The target was a DUF6894 domain-containing protein from Rhizobium.

Target sequence: MLYYFNLCSDDWIDIDQQGVDLPTLEDARREADRAAREMVAELVLENRRIDGLRFEIADQDGNRLETVRFRDVIRFE

Starting antibody Fv: VH: QVQLVQSGAEVKKPGASVKVSCKAFGYGSASMRTHWVRQAPGQGLEWVGWINKYLGQTNYAQKFQGRVTMTRDTSISTAYMELSRLRSDDTAVYYCARQGLESSALDIWGQGTMVTVSS VL: DIQMTQSPSSVSASVGDRVTIACRASESISNKLNWYQQRPGKAPQLLIYAASNLQSGVPSRFSGSGSGTDFTLTINSLQPEDFATYYCQQGYQSPPTFGGGTKLEIK

The predicted pose of the binder on its target:
Amino acid sequence: MLYYFNLCSDDWIDIDQQGVDLPTLEDARREADRAAREMVAELVLENRRIDGLRFEIADQDGNRLETVRFRDVIRFE
Amino acid sequence: QVQLVQSGAEVKKPGASVKVSCKAFGYGSASMRTHWVRQAPGQGLEWVGWINKYLGQTNYAQKFQGRVTMTRDTSISTAYMELSRLRSDDTAVYYCARQGLESSALDIWGQGTMVTVSS
Amino acid sequence: DIQMTQSPSSVSASVGDRVTIACRASESISNKLNWYQQRPGKAPQLLIYAASNLQSGVPSRFSGSGSGTDFTLTINSLQPEDFATYYCQQGYQSPPTFGGGTKLEIK
Repeated sequence: MLYYFNLCSDDWIDIDQQGVDLPTLEDARREADRAAREMVAELVLENRRIDGLRFEIADQDGNRLETVRFRDVIRFE
Repeated sequence: QVQLVQSGAEVKKPGASVKVSCKAFGYGSASMRTHWVRQAPGQGLEWVGWINKYLGQTNYAQKFQGRVTMTRDTSISTAYMELSRLRSDDTAVYYCARQGLESSALDIWGQGTMVTVSS
Repeated sequence: DIQMTQSPSSVSASVGDRVTIACRASESISNKLNWYQQRPGKAPQLLIYAASNLQSGVPSRFSGSGSGTDFTLTINSLQPEDFATYYCQQGYQSPPTFGGGTKLEIK
């Protein structure tokens, strides 16, 4: 099934017009989480804000299936 | 300031392959996609494809489908474009360009890599 | 694929002139139109994004307008350093596509 990974901020959105063919929503969530961790690492090194950033995973009809917040991919314990 | 630095000029024979690198330096290297755009001598800009930096998905212009492979190594902030089965009409300057997080625009461009294909 | 048509293909103008360059998309691209300047021997540089927004560091004599299918780039009070080729590009859908370019020659 195609899953669309929209990158969202409070001020803008980058809509994924291509999608990624993945077997399940769980696979899509894992991909978004991994990508978010890579982005957070780079943003932290560049001293850039991560609050408000998220992936919104959608189906081909634009229905939002899941949200992966960048702040939630960081472990503080 | 973000800067994209590409590998040096290449001279290749027909039938060979070329792999061009594009390394990002400086603040703001975070990006959504790296695009590759080429320009034959005296011609306009021709889109080759893009790679999503984080998700690894690729999208190639139909003309290059089957001959181009785009990869990335996020650990060294480097994107690659490999073009195979080269022919003389592949002679061009190949640019990498960054699509930032906030728009569809290509806001930072590399200096270009001249690839010359001649017998 | 969305085709981008630029006109004119070249223009000669004098320092201080106002120059407009047109770009037409084969279907609506909303405001997802970007403009690039390429000086001879140099890489392209982003000039305007989302039809009308000036990229940081771009002189205010440059402006963009349009939505849907018809877009313009305007240079007010042309300067010698504006000798370049200008490209439009849609970022509305993949594949992104470029116009054929407009070469601006200064007399």

Every structure and every effect on binding described here was computed, and none was measured in an experiment.

## Mutant 1: H:S104H

The replacement H:S104H changed a CDR-H3 serine that had no lasting contact with the target (H: and L: mark the antibody's heavy and light chains, each numbered sequentially; target residues have no prefix). The mutant scored above the start and became the running best. The histidine lay against target W12 and D14, so its ring probably bridged a gap that serine was too short to cross. Elsewhere, H:M32 gained contact with M39 and H:L55 lost A35.

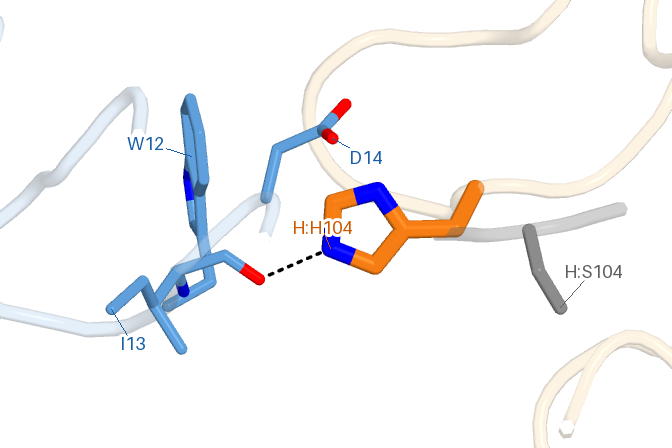
H:S104H beside target W12, I13 and D14, with the old side chain gray, the new one orange and target residues blue. Each close-up shows one of several predicted models, with close polar atoms joined by dashes; the text goes by what most predictions agree on, which may be fewer bonds.

## Mutant 2: H:K53S

In CDR-H2, H:K53S removed a lysine that formed a salt bridge with E42 on a target helix. Predicted binding was weaker, and the lysine stayed. Serine found no stable partner, and several other contacts shifted, with H:L101 and H:E102 both leaving W12. Losing the positive charge opposite E42 was the likeliest cause.

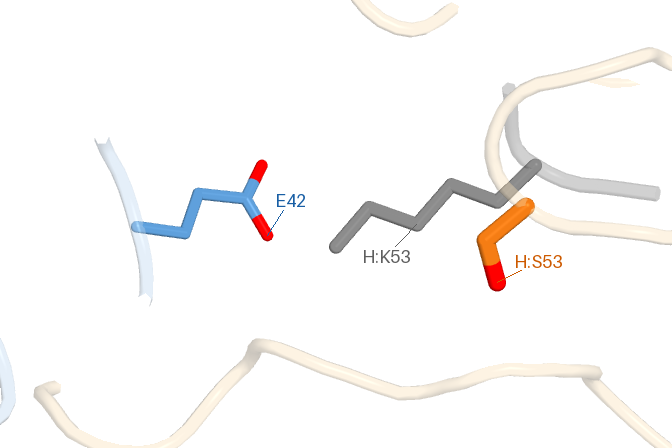
H:K53S and target E42.

## Mutant 3: L:S94G and L:P95R

Two CDR-L3 replacements came together: L:S94G, at a serine that grazed target Q17, and L:P95R, at a proline with no regular target contact. The modelled interaction got stronger, and both entered the running best. The glycine made a backbone hydrogen bond to Q17 and H:W50 came against Q18, while the arginine had no persistent partner on the target. The loop may have settled into a better fit, but neither replacement could be credited alone.

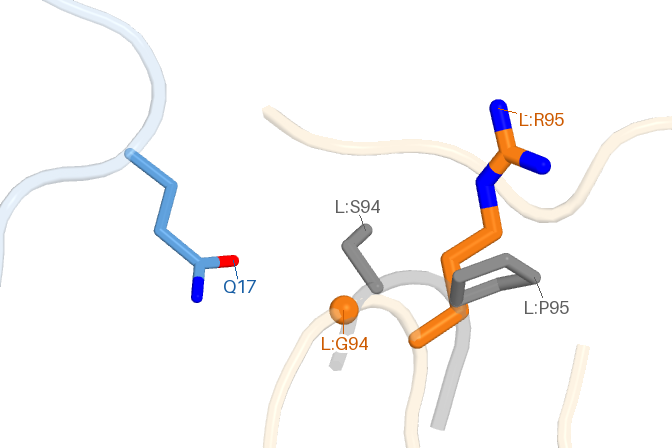
L:S94G and L:P95R with target Q17.

## Mutant 4: H:L55F

H:L55F enlarged a CDR-H2 leucine that, in the running best, touched only F5 on a target strand. This mutant scored above the running best and took its place. The phenylalanine kept F5 and also reached target F55 and the helix residues E31, A32 and A35. Its broad, nonpolar ring apparently filled the space between strands and helix more completely.

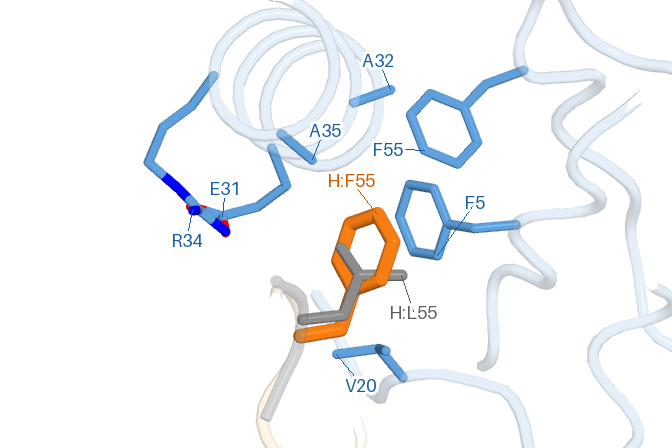
H:L55F among target F5, V20, E31, A32, R34, A35 and F55.

## Mutant 5: L:Q93T

The CDR-L3 glutamine changed by L:Q93T only brushed target Q17. Predicted binding was about the same, and the replacement was not kept. Threonine touched Q17 just as lightly, which suggested that neither side chain contributed much.

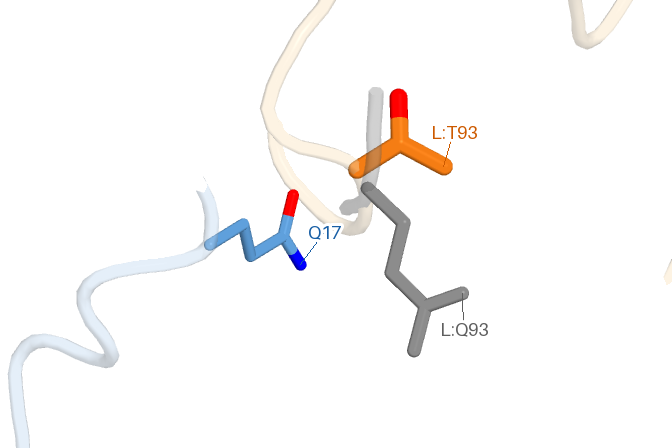
L:Q93T near target Q17.

## Mutant 6: H:G56P

H:G56P put proline in place of a CDR-H2 glycine that had no consistent contact with the target. With it, the modelled interaction got stronger, giving a new running best. The proline rested on target V20, as H:F55 now did too, while H:Q57 gained contact with Q18 and H:Q99 hydrogen-bonded to D14. Proline adds nonpolar surface and restricts the backbone, and either property could have helped.

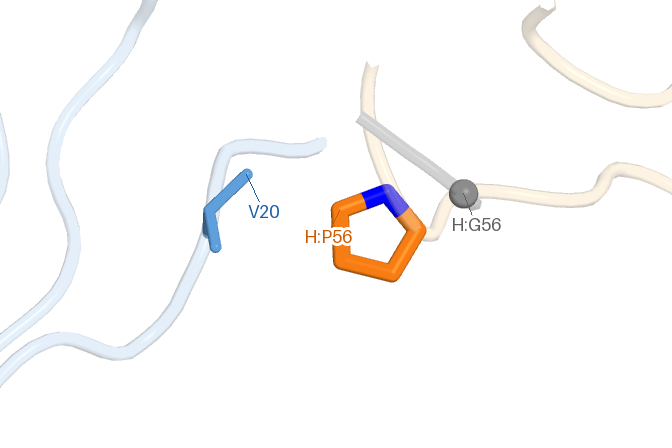
H:G56P beside target V20.

## Mutant 7: H:Y54D and H:Q57T

This mutant combined H:Y54D and H:Q57T in CDR-H2. The tyrosine had lain along target A35, E38, M39 and E42, with a hydrogen bond to E42 and a backbone one to R34. The glutamine had touched Q18 and V20 and hydrogen-bonded to D16 and the backbone of G19.

The pair scored far below the running best and was dropped. The complex could not be modelled reliably, so no new contacts could be read. Aspartate may have been repelled by E38 and E42, and threonine may have been too short for glutamine's bonds, but their effects could not be separated.

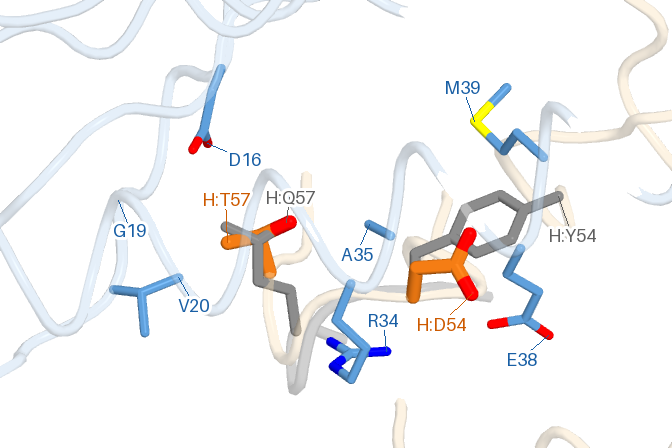
H:Y54D and H:Q57T with target D16, G19, V20, R34, A35, E38 and M39.

## Mutant 8: H:K53R and L:G94S

H:K53R exchanged the lysine paired with target E42, while L:G94S restored serine where glycine had a backbone hydrogen bond to Q17. Predicted binding hardly moved, and neither replacement was carried forward. Arginine preserved the salt bridge and serine hydrogen-bonded to Q17; H:N59 also gained a hydrogen bond to Q18, and H:H104 lost W12. Each new residue seemed to do its predecessor's job, although opposing effects could have cancelled.

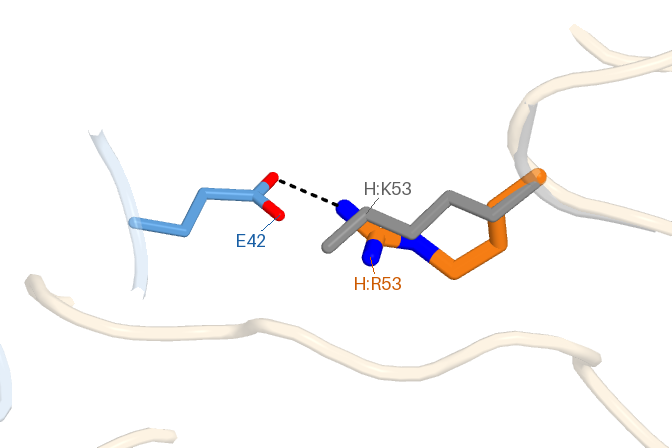
H:K53R and target E42.

## Mutant 9: H:R33G

In CDR-H1, H:R33G deleted a side chain that formed a salt bridge with D14 in a target loop. The modelled interaction got weaker, so the arginine was retained. Glycine made no lasting target contact, H:Q99 lost its hydrogen bond to D14, and H:H104 parted from W12. The arginine probably balanced the charge of D14 and may also have steadied the nearby CDR-H3 contacts.

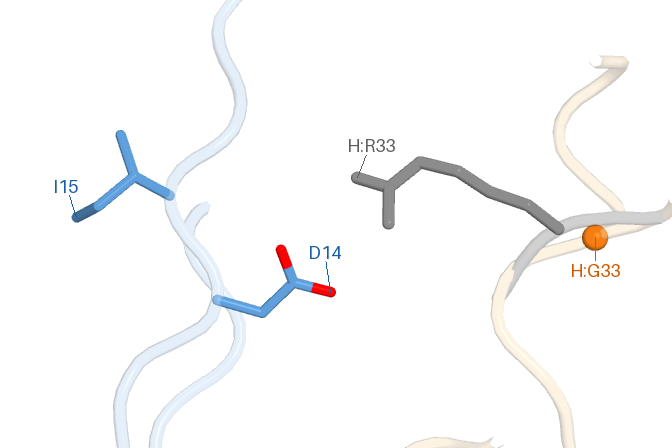
H:R33G near target D14 and I15.

## Mutant 10: H:F55Y

H:F55Y added a hydroxyl to the ring that sat among target F5, V20, E31, A35 and F55. Predicted binding was much weaker, and the running best kept phenylalanine. Tyrosine held on to only F5 and V20, and both H:P56 and H:Q57 lost contact with V20. A snug, largely nonpolar site probably had no room or partner for the hydroxyl, which displaced the ring and its neighbours.

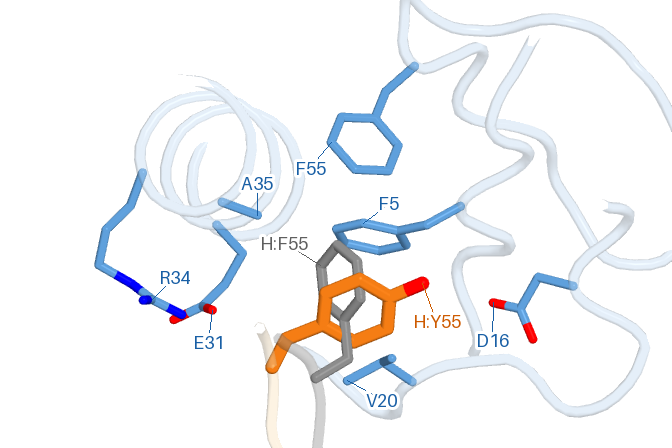
H:F55Y among target F5, D16, V20, E31, R34, A35 and F55.

## Mutant 11: H:Y27H

H:Y27H altered a CDR-H1 tyrosine that leaned on target L45. The mutant scored about level with the running best and was set aside. Histidine still touched L45 and added a hydrogen bond to its backbone, while the bond between H:Q99 and D14 disappeared. Either ring seemed adequate here, perhaps because a new hydrogen bond gains little when it merely replaces one to water.

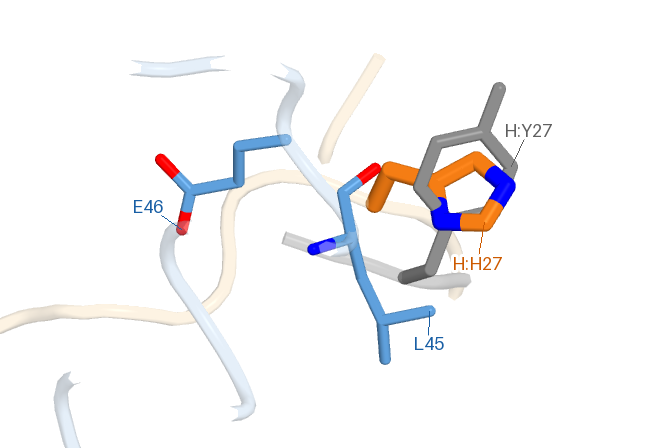
H:Y27H beside target L45 and E46.

## Mutant 12: H:F55L and H:H104Q

H:F55L returned leucine to the site lined by target F5, V20, E31, A35 and F55, and H:H104Q replaced the histidine lying against W12 and D14. Together they scored below the running best, which stood unchanged. Leucine reached only F5, while glutamine gave up W12 but touched D14 and hydrogen-bonded to it. H:Q57 also lost contact with Q18, and H:Q99 its bond to D14. Given mutant 4, the smaller side chain at H:55 was the likelier cause.

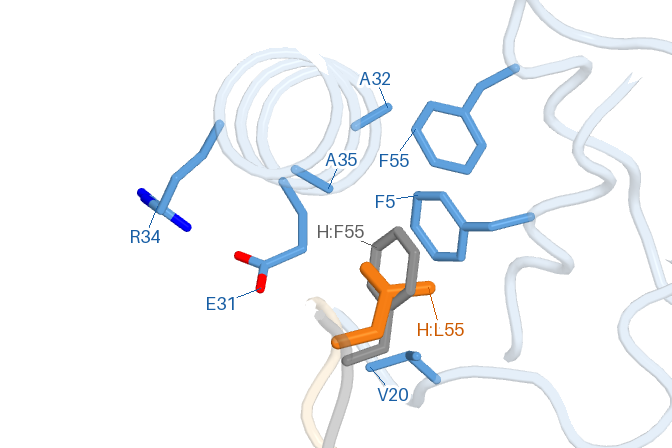
H:F55L among target F5, V20, E31, A32, R34, A35 and F55.

## Mutant 13: H:H104Q

Here H:H104Q was made alone, again removing the ring that met target W12 and D14. The modelled interaction was essentially unchanged, and histidine remained in the running best. Glutamine stayed against D14, and its hydrogen bond there plausibly made up for losing W12. This pointed to H:F55L as the source of the decline in mutant 12.

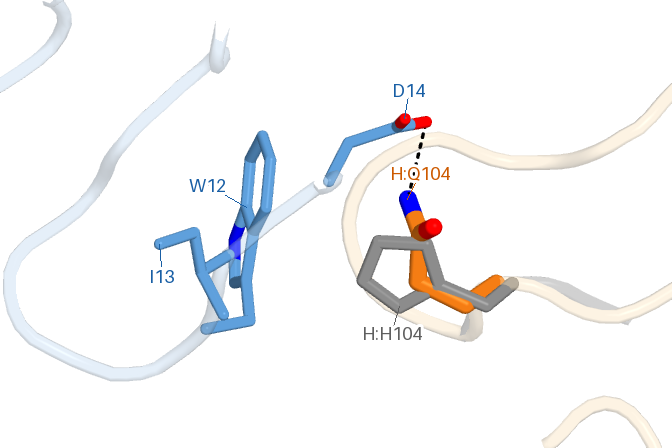
H:H104Q with target W12, I13 and D14.

## Mutant 14: H:E102V

H:E102V swapped a CDR-H3 glutamate that rested against target W12 for a short, branched residue. Weaker predicted binding followed, and the glutamate was kept. Valine only skimmed W12 and R48, and H:Q99 lost its bond to D14. That bond had also gone in mutant 11 without a net cost, so valine's shorter reach, or perhaps the missing negative charge near R48, was a better explanation.

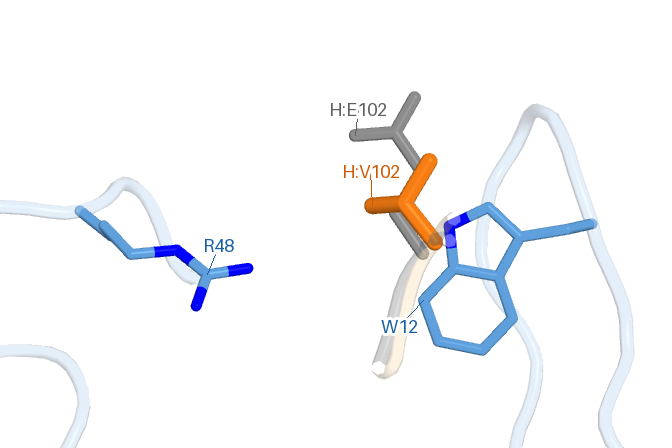
H:E102V near target W12 and R48.

## Mutant 15: H:Y54R

H:Y54R replaced the tyrosine that covered target A35, E38, M39 and E42 and hydrogen-bonded to R34 and E42. Predicted binding was similar to that of the running best, so tyrosine stayed. Arginine kept the backbone bond to R34 and the contact with M39, and formed salt bridges with E38 and E42. However, H:K53 lost its own bridge to E42, and H:Q99 its bond to D14. The new charge pairs appeared to substitute for existing interactions instead of adding to them.

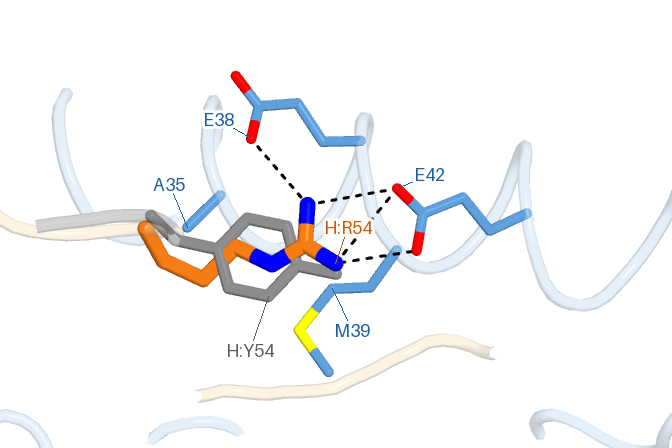
H:Y54R beside target A35, E38, M39 and E42.

## The overall best

The best design was mutant 6, which carried H:L55F, H:G56P, H:S104H, L:S94G and L:P95R. It scored far above the start, and its interface was predicted with confidence.

Final antibody Fv: VH: QVQLVQSGAEVKKPGASVKVSCKAFGYGSASMRTHWVRQAPGQGLEWVGWINKYFPQTNYAQKFQGRVTMTRDTSISTAYMELSRLRSDDTAVYYCARQGLESHALDIWGQGTMVTVSS VL: DIQMTQSPSSVSASVGDRVTIACRASESISNKLNWYQQRPGKAPQLLIYAASNLQSGVPSRFSGSGSGTDFTLTINSLQPEDFATYYCQQGYQGRPTFGGGTKLEIK

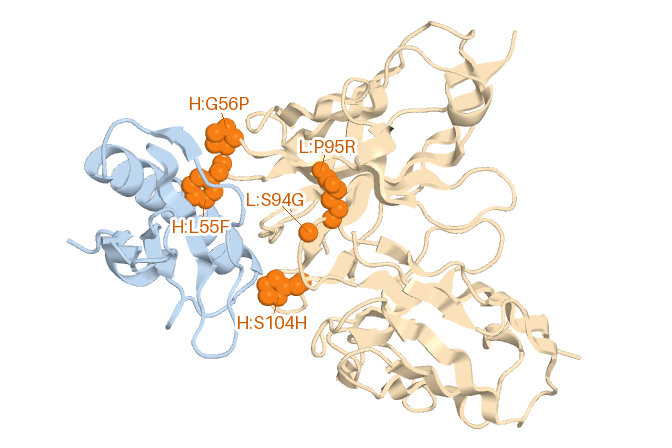
The whole final complex, with the target pale blue, the antibody pale orange and the side chains that differ from the start as orange spheres.

## What the predictions favored

In CDR-H2, the predictions favored phenylalanine at H:55, between the target's strands and helix, and proline at H:56 against V20. Acidic target residues were best met by positive charges: arginine at H:33 for D14, and lysine, or probably arginine, at H:53 for E42. H:54 accepted tyrosine or arginine, both long enough to extend along the helix.

In CDR-H3, the preference was for glutamate at H:102 against W12, and histidine or glutamine at H:104 to reach D14. Glycine at L:94, beside Q17, and arginine at L:95 were favored as a pair, although serine at L:94 was later tolerated alongside H:K53R. The replacements at H:27 and L:93 mattered little.

The predictions argued against removing the charges at H:33 or H:53, placing valine at H:102 or shrinking H:55 to leucine. They most strongly disfavored a hydroxyl on the H:55 ring, and aspartate at H:54 combined with threonine at H:57.